# Substitutions in a minibinder against an Alkalihalophilus YpoC-like protein

The starting design was a 66-residue helical minibinder that laid its third and fourth helices against a largely helical surface of the target, a YpoC-like domain-containing protein from Alkalihalophilus. All structures and binding effects were computed from models of the complex, not measured.

Target sequence: MKYSLPSNFRCEPFYNRSQSIVICSDDKPFERRLLSSYFYYDITEEERPWENPASFLPQMFVLWREREAELRSFFQKRDGKNGRMLMIAMTAVFIDALFWLNKKKVGQLQDIEAAAARLKHKPVNIEERLRFILIKPESYHSFTQLRALMNELEKLTARSKAMGEL

Starting binder sequence: GMTLKEFLRQKVEDYRDVPKIAELLQIIIDNVDDPDELFTRSLKVVAKNRKLLKEFADFMDRLYYQ

Co-folded model of the target and the binder:
């Protein structure tokens, strides 16, 4: 099945503002879909992960740990192009995980930093930290912030699980 | 000689009439030995201005790559 990219998702750095992108439903594993088609599940509403985040979030944290090592290597080699590409992908994964933890889909990307700040369960200073990452994903400091944000999100997820809220 | 902190304290006084710059200089003084705190506090000062935020990001990258 093919999906057009909705206009409310045509935001840099994830998608080009001037292009319509067709998203194809295929047999890719969950993790590969997240990395190749940003916000796939929010756009298509397949599986509706925000309705059962406990079934999906652990896989996203495993994915992060695997890709964190790769990001570290890119920054050590000063490979800014590949670093930027993977940072954009993993920032999309972080945004999905953050919203799904709050049992919400990502509805649009305009002002996503402000929308994140309105969530009940969120890292401290999320709006400023996410804004920094989105303005320059290839920055080493964006990588350190994303790493910190992922760790904080995992702790929030564990707390929500322990309190029976997932 | 004059320490980096002593030099920066002199610059804070030199910029007392430009509060944003003086605030950033003071953040550097207070956090020179804690790069994460330096980043966090500086980010709060510049985050609402996209031009300053981009310039800050470029500056921090220059420090990292020197």
């Amino acid at each position: 099945m093919k999906y057009s990219l909705p206009s409310n998702f045509r935001c840099e750095p994830f998608y080009n503002r001037s292009q319509s992108i067709v998203i194809c439903s295929d047999d890719k594993p969950f993790e590969r879909r997240l990395l190749s088609s940003y916000f796939y599940y929010d756009i298509t509403e397949e599986e509706r992960p925000w309705e059962n985040p406990a079934s999906f979030l652990p896989q996203m944290f495993v994915l992060w740990r695997e890709r964190e090592a790769e990001l570290r290597s890119f920054f050590q080699k000063r490979d800014g192009k590949n670093g930027r590409m993977l940072m954009i992908a993993m920032t999309a994964v972080f945004i999905d995980a953050l919203f799904w933890l709050n049992k919400k889909k990502v509805g649009q990307l305009q002002d996503i930093e402000a929308a994140a700040a309105r969530l009940k369960h969120k890292p401290v200073n999320i709006e400023e930290r996410l804004r920094f990452i989105l303005i320059k994903p290839e920055s080493y400091h964006s990588f350190t912030q994303l790493r910190a944000l992922m760790n904080e999100l995992e702790k929030l997820t564990a707390r929500s699980k322990a309190m029976g809220e997932l | 000689g004059m320490t980096l902190k002593e030099f920066l304290r002199q610059k804070v006084e030199d910029y007392r009439d430009v509060p944003k710059i003086a605030e950033l200089l003071q953040i550097i003084i207070d956090n020179v030995d804690d790069p994460d705190e330096l980043f966090t506090r500086s980010l709060k000062v510049v985050a609402k201005n996209r031009k300053l935020l981009k310039e800050f990001a470029d500056f921090m990258d220059r420090l990292y790559y020197q």

Binder residues Phe39 and Leu43 in helix 3 and Leu53, Phe56 and Ala57 in helix 4 gathered around target Phe132. Further along helix 4, Asp58 and Asp61 formed salt bridges with target Lys136, Tyr64 rested on target Tyr140, and Tyr65 met target Arg78. Each variant was made from the best design so far and compared with it.

## 1. Asp61→Trp

The Asp61→Trp substitution was predicted to reduce affinity greatly. The aspartate had paired with target Lys136 and hydrogen-bonded to target Ser139, whereas the variant could not be placed reliably on the target. A bulky, uncharged indole probably suited this polar site poorly.

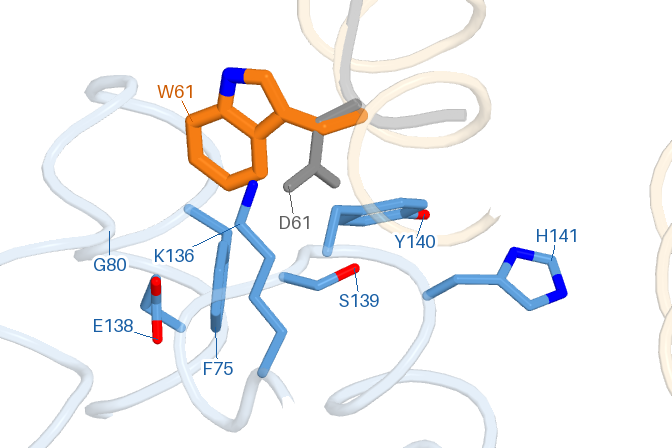
Asp61→Trp, with the old side chain in gray, the new one in orange and target residues, including Lys136, Ser139 and His141, in blue. Dashes in these pictures mark polar contacts in a single prediction; the text counts only contacts that most of the models share.

## 2. Tyr64→Phe

With Tyr64→Phe, the binder was predicted to bind more tightly than the starting design. Without its hydroxyl, this helix 4 ring lay against target His141 instead of Tyr140. Binder Asp61 lost its salt bridge but gained hydrogen bonds to target His141 and the Tyr140 backbone, while binder Tyr65 gained one to the backbone of target Phe75. The benefit may have come from this wider adjustment, and Phe64 was carried forward.

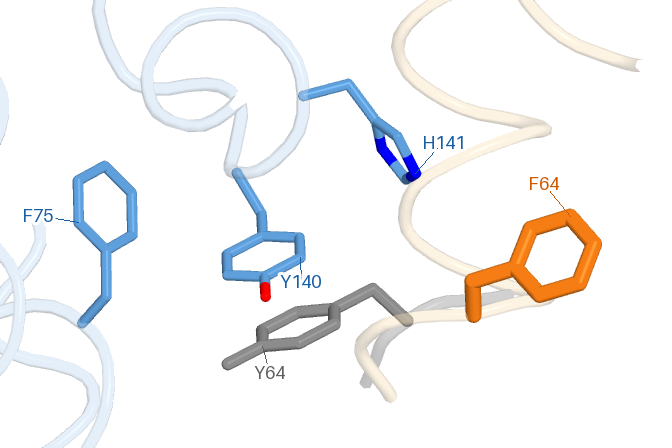
Tyr64→Phe beside target Phe75, Tyr140 and His141.

## 3. Asp61→Leu

The computed consequence of Asp61→Leu was much weaker binding. Asp61 had hydrogen-bonded to target Ser139, His141 and the Tyr140 backbone, and no dependable complex emerged with leucine. Leucine is far smaller than tryptophan, so lost polarity, and not bulk alone, was a likely cause.

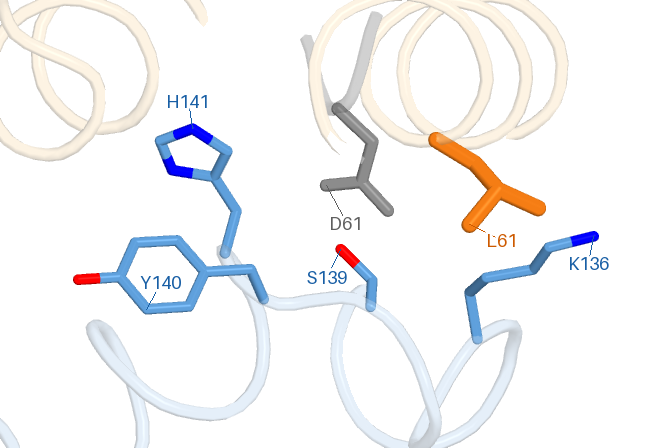
Asp61→Leu with target Lys136, Ser139, Tyr140 and His141.

## 4. Phe56→Pro

The Phe56→Pro substitution sharply lowered predicted affinity. Phe56 had leaned on target Phe132, and the variant had no well-defined binding position. Proline removed the aromatic ring and, lacking a backbone amide hydrogen, may also have distorted the middle of helix 4.

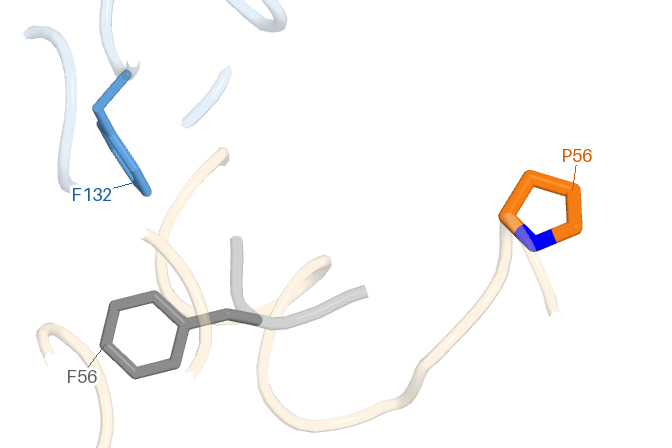
Phe56→Pro near target Phe132, with the variant overlaid on the earlier design's pose.

## 5. Phe39→Leu

When Phe39→Leu was evaluated, the modelled binder held about as tightly as the best design so far. Leucine kept the helix 3 contacts with target Phe132 and Gln145 but not His141, and binder Phe56 lost its contact with target Phe132. An aliphatic side chain apparently sufficed here, but Phe39 was retained.

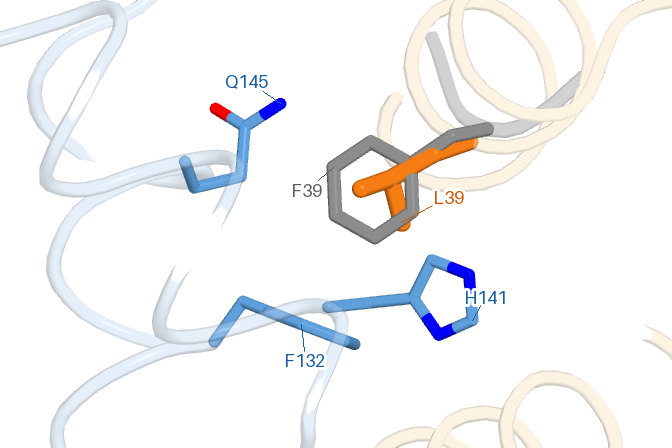
Phe39→Leu with target Phe132, His141 and Gln145.

## 6. Phe39→Tyr + Phe56→Ile + Asp58→Glu

The predicted result of Phe39→Tyr + Phe56→Ile + Asp58→Glu was severely weakened binding. Both phenylalanines had touched target Phe132, and Asp58 had paired with target Lys136. The variant's placement was uncertain. Disturbing the hydrophobic cluster was a plausible cause, but the substitutions' separate effects were unresolved.

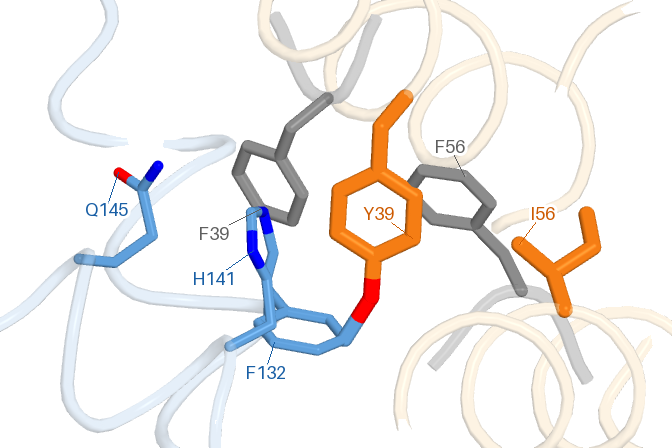
Phe39→Tyr + Phe56→Ile with target Phe132, His141 and Gln145.

## 7. Thr40→Met

The Thr40→Met substitution was essentially neutral for predicted affinity. In helix 3, threonine had only grazed target Asn125, while the longer methionine lay against target Asn125 and Arg129. Added contact with these polar residues brought no evident benefit, and Thr40 stayed.

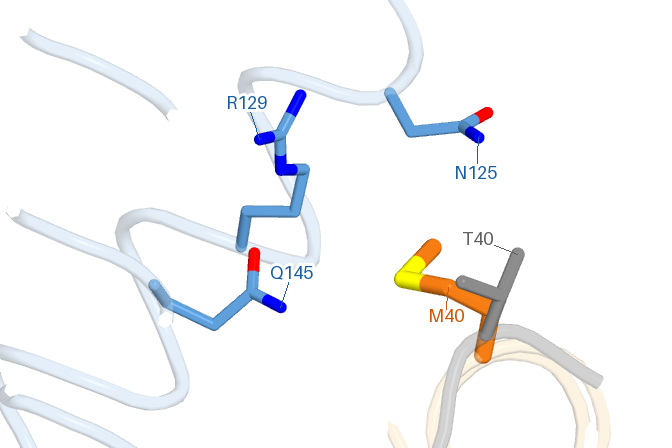
Thr40→Met near target Asn125, Arg129 and Gln145.

## 8. Asp58→Ser

With Asp58→Ser, the binder was expected to bind about as tightly as the best design so far. A hydrogen bond replaced the salt bridge from helix 4 to target Lys136, suggesting that a neutral polar partner was enough at this position. The substitution was not adopted.

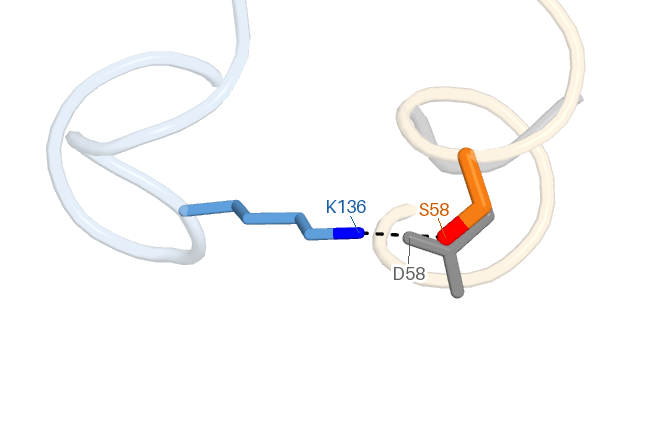
Asp58→Ser beside target Lys136.

## 9. Phe39→Trp

The modelled consequence of Phe39→Trp was greatly weakened binding. Tryptophan kept the contacts with target Phe132, His141 and Gln145 and added Arg129, so the contacts alone did not explain the loss. Since leucine had been tolerated, the larger ring may have fitted the available space poorly.

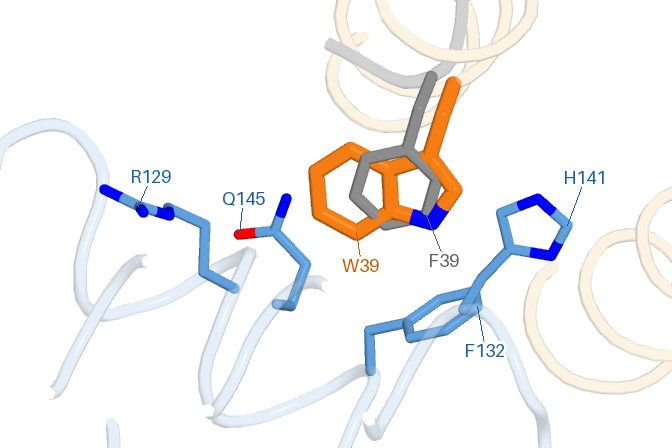
Phe39→Trp with target Arg129, Phe132, His141 and Gln145.

## 10. Ile29→Val

The Ile29→Val substitution left predicted affinity about the same. Neither side chain at this helix 2 position made lasting contact with the target, consistent with little effect from trimming a methyl group. The variant was set aside.

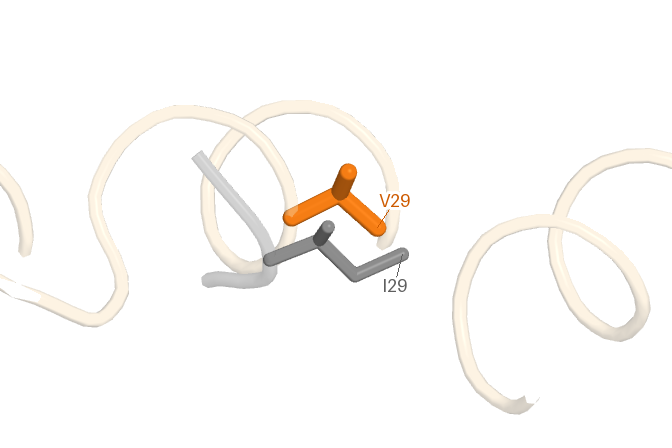
Ile29→Val, with no target residue near enough to be drawn.

## 11. Arg50→Pro

The binder carrying Arg50→Pro roughly matched the best design so far in computed affinity. Arginine had rested on target Ile135, which proline only brushed. That contact appeared dispensable, and proline is generally easier to accommodate near the start of a helix, as here in helix 4, than in its middle. Arg50 was kept.

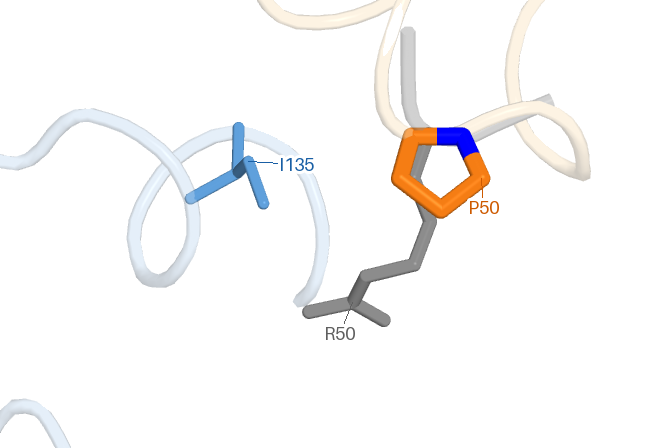
Arg50→Pro beside target Ile135.

## 12. Ala57→Leu

The predicted effect of Ala57→Leu was a large loss of binding. The alanine methyl on helix 4 had nestled against target Phe132 and Lys136, and leucine yielded no reliable arrangement of the two proteins. The helix probably approached the target too closely here to admit a larger side chain.

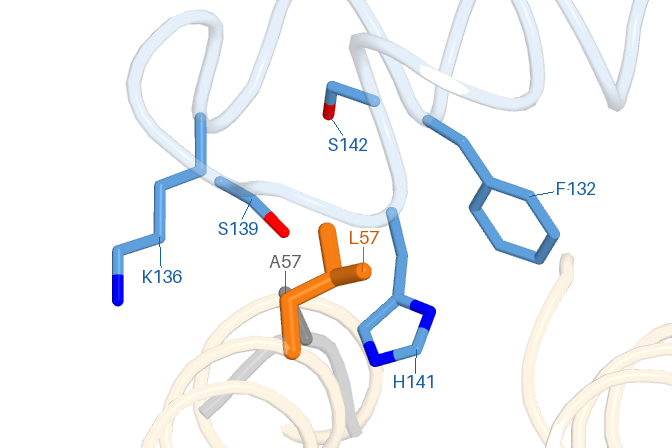
Ala57→Leu with target residues including Phe132, Lys136 and Ser139.

## 13. Phe39→Gln + Asp61→Asn + Tyr65→Glu

The Phe39→Gln + Asp61→Asn + Tyr65→Glu substitutions strongly reduced predicted affinity, leaving the binding mode unresolved. Phe39 had helped cover target Phe132, Asp61 had hydrogen-bonded around target Ser139, and Tyr65 had contacted target Phe75, Arg78 and Tyr140. Lost aromatic surface and altered charge could both have contributed, and no single substitution could be blamed.

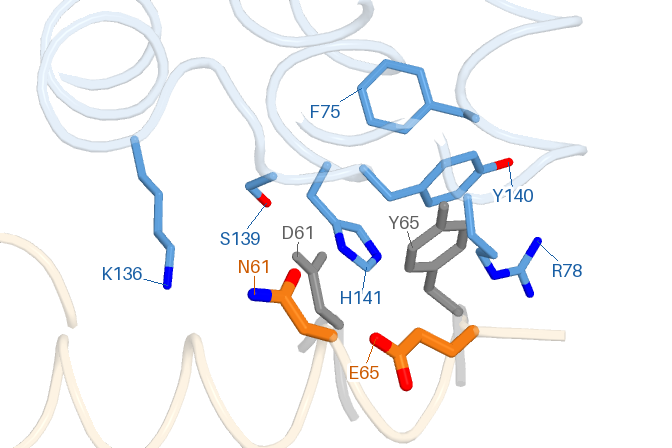
Asp61→Asn + Tyr65→Glu overlaid on the earlier design's pose, with target residues including Phe75, Arg78, Ser139 and Tyr140.

## 14. Phe39→Leu + Lys44→Ser + Tyr65→Gly

With Phe39→Leu + Lys44→Ser + Tyr65→Gly, the binder was predicted to bind far more loosely than the best design so far. Leu39 still met target Phe132 and Gln145, but Ser44 in helix 3 lost the lysine's glancing contacts with target Asn125 and Glu128. Gly65 gave up all the tyrosine's interactions with target Phe75, Arg78 and Tyr140. Binder Asp61 also traded its hydrogen bonds to target Tyr140 and His141 for a salt bridge with target Lys136.

Because Phe39→Leu alone had been neutral and Lys44 was then peripheral, removal of Tyr65 was the likeliest cause, although it was never tested alone.

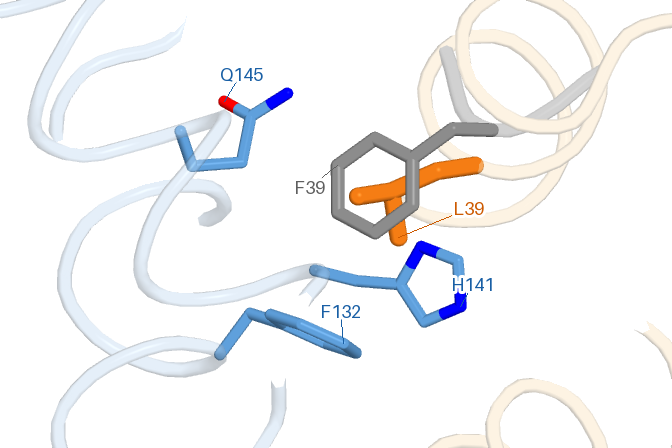
The Phe39→Leu substitution of this variant, with target Phe132, His141 and Gln145.

## 15. Phe64→Ala

The computed consequence of Phe64→Ala was strengthened binding. The ring near the end of helix 4 had lain against target His141, whereas alanine only skimmed target Tyr140. Binder Asp61 now lay against target Lys136 and regained that salt bridge, but lost hydrogen bonds to target Ser139 and His141. Binder Phe39 left target Gln145, and binder Lys54 approached the like-charged target Lys136.

These mixed changes did not clearly explain the gain, but an aromatic ring was evidently unnecessary here. Ala64 was carried forward.

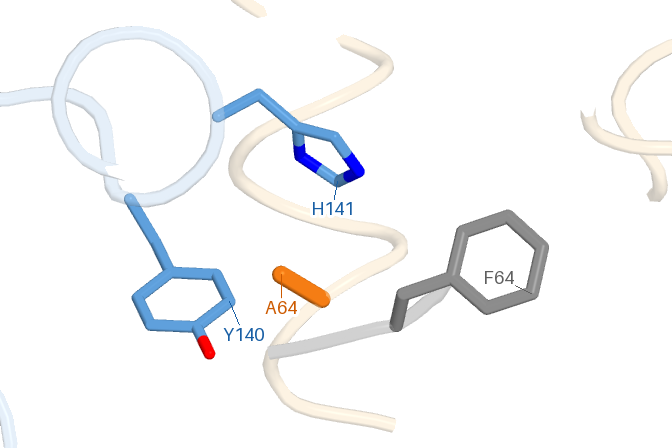
Phe64→Ala beside target Tyr140 and His141.

## 16. Phe39→Tyr

The Phe39→Tyr substitution, made on its own, greatly reduced predicted affinity. Tyrosine kept the contact with target Phe132 and also reached target Gln145, so lost packing was no explanation. The hydroxyl may have been costly to bury or, like the larger tryptophan ring, may have crowded the site.

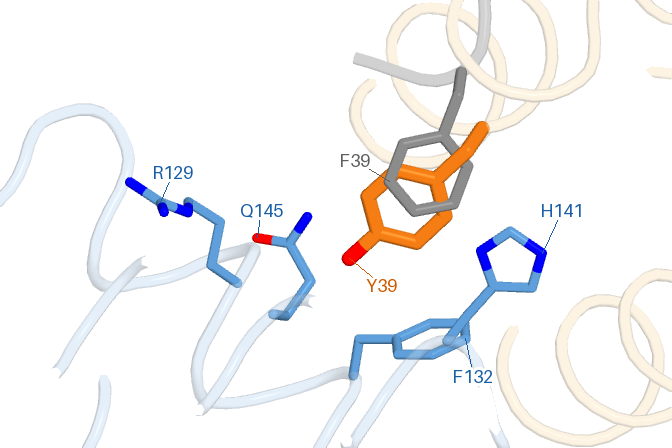
Phe39→Tyr with target Arg129, Phe132, His141 and Gln145.

## 17. Arg50→Ala + Phe56→Met + Ala57→Gly

When Arg50→Ala + Phe56→Met + Ala57→Gly was evaluated, modelled binding was far looser than for the best design so far. No trustworthy complex was obtained. Arg50 had contacted target Ile135, while Phe56 and Ala57 had both met target Phe132. Since position 50 had tolerated proline, suspicion fell on the lost ring and on glycine's tendency to destabilize helices, though neither was isolated.

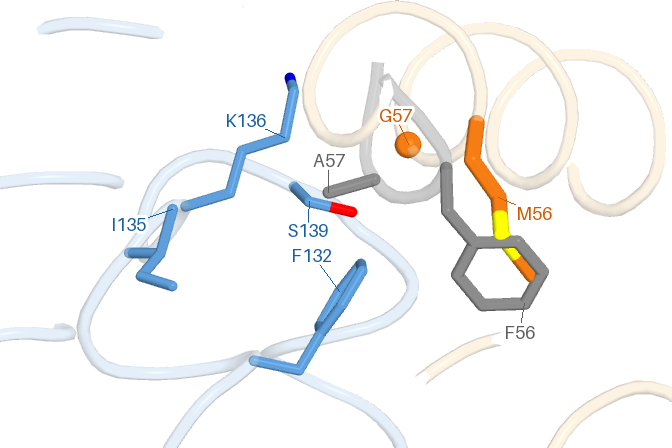
Phe56→Met + Ala57→Gly with target Phe132, Ile135, Lys136 and Ser139.

## 18. Leu24→Asn + Ile29→Val + Ala47→Ser

The predicted result of Leu24→Asn + Ile29→Val + Ala47→Ser was stronger binding. Positions 24 and 29 in helix 2 had no persistent target contact before or after, and Ser47 in helix 3 lay against target Glu128 as alanine had. A hydroxyl may suit that charged neighbor, but these contacts did not account for the gain. Ile29→Val alone had been neutral and the others were not tested separately, so credit went to the combination, which was kept.

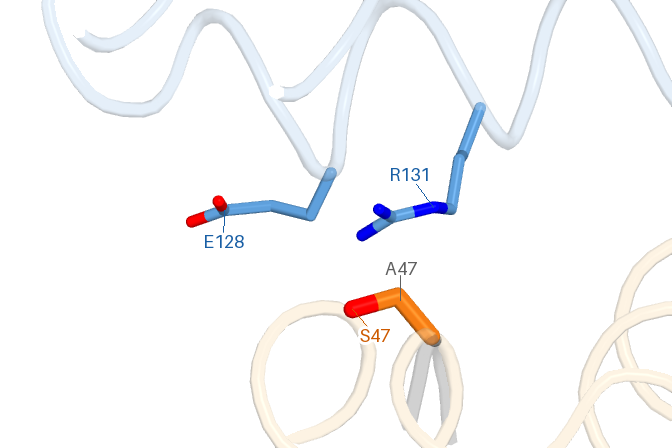
Ala47→Ser beside target Glu128 and Arg131.

## The final design

The best design overall was variant 18, which differed from the start by Leu24→Asn + Ile29→Val + Ala47→Ser + Tyr64→Ala. It was predicted to bind far better than the starting design, and its interface was modelled with confidence. The cluster around target Phe132 persisted and included binder Met60, while binder Lys44 formed a salt bridge with target Glu128 and a hydrogen bond to target Asn125.

Final binder sequence: GMTLKEFLRQKVEDYRDVPKIAENLQIIVDNVDDPDELFTRSLKVVSKNRKLLKEFADFMDRLAYQ

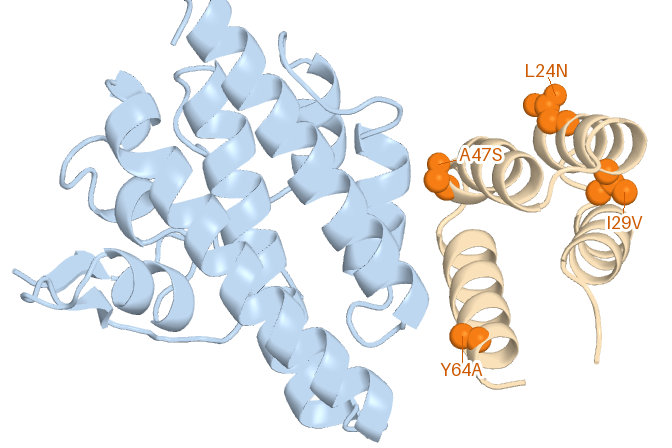
The final complex, with the target in pale blue, the binder in pale orange and side chains that differ from the start as orange spheres.

## What the target wants from a binder

The predictions favored a closely fitted hydrophobic surface around target Phe132. On the binder, this meant phenylalanine or leucine at position 39, phenylalanine at 56 and a small alanine at 57. Binder Leu43, Leu53 and Met60 completed the surface but were never varied.

Beside target Lys136 and Ser139, the models favored polar binder residues: aspartate at 61, although its bonding partners shifted between designs, and aspartate or serine at 58. At binder position 64, alanine outperformed phenylalanine, which outperformed tyrosine. Binder Tyr65, next to target Arg78, appeared worth keeping, on the evidence of combined substitutions only.

The predictions argued against tryptophan or tyrosine at binder position 39, proline at 56, added bulk at 57 and hydrophobic residues at 61. They favored side chains of suitable size and polarity over those that merely reached more of the target.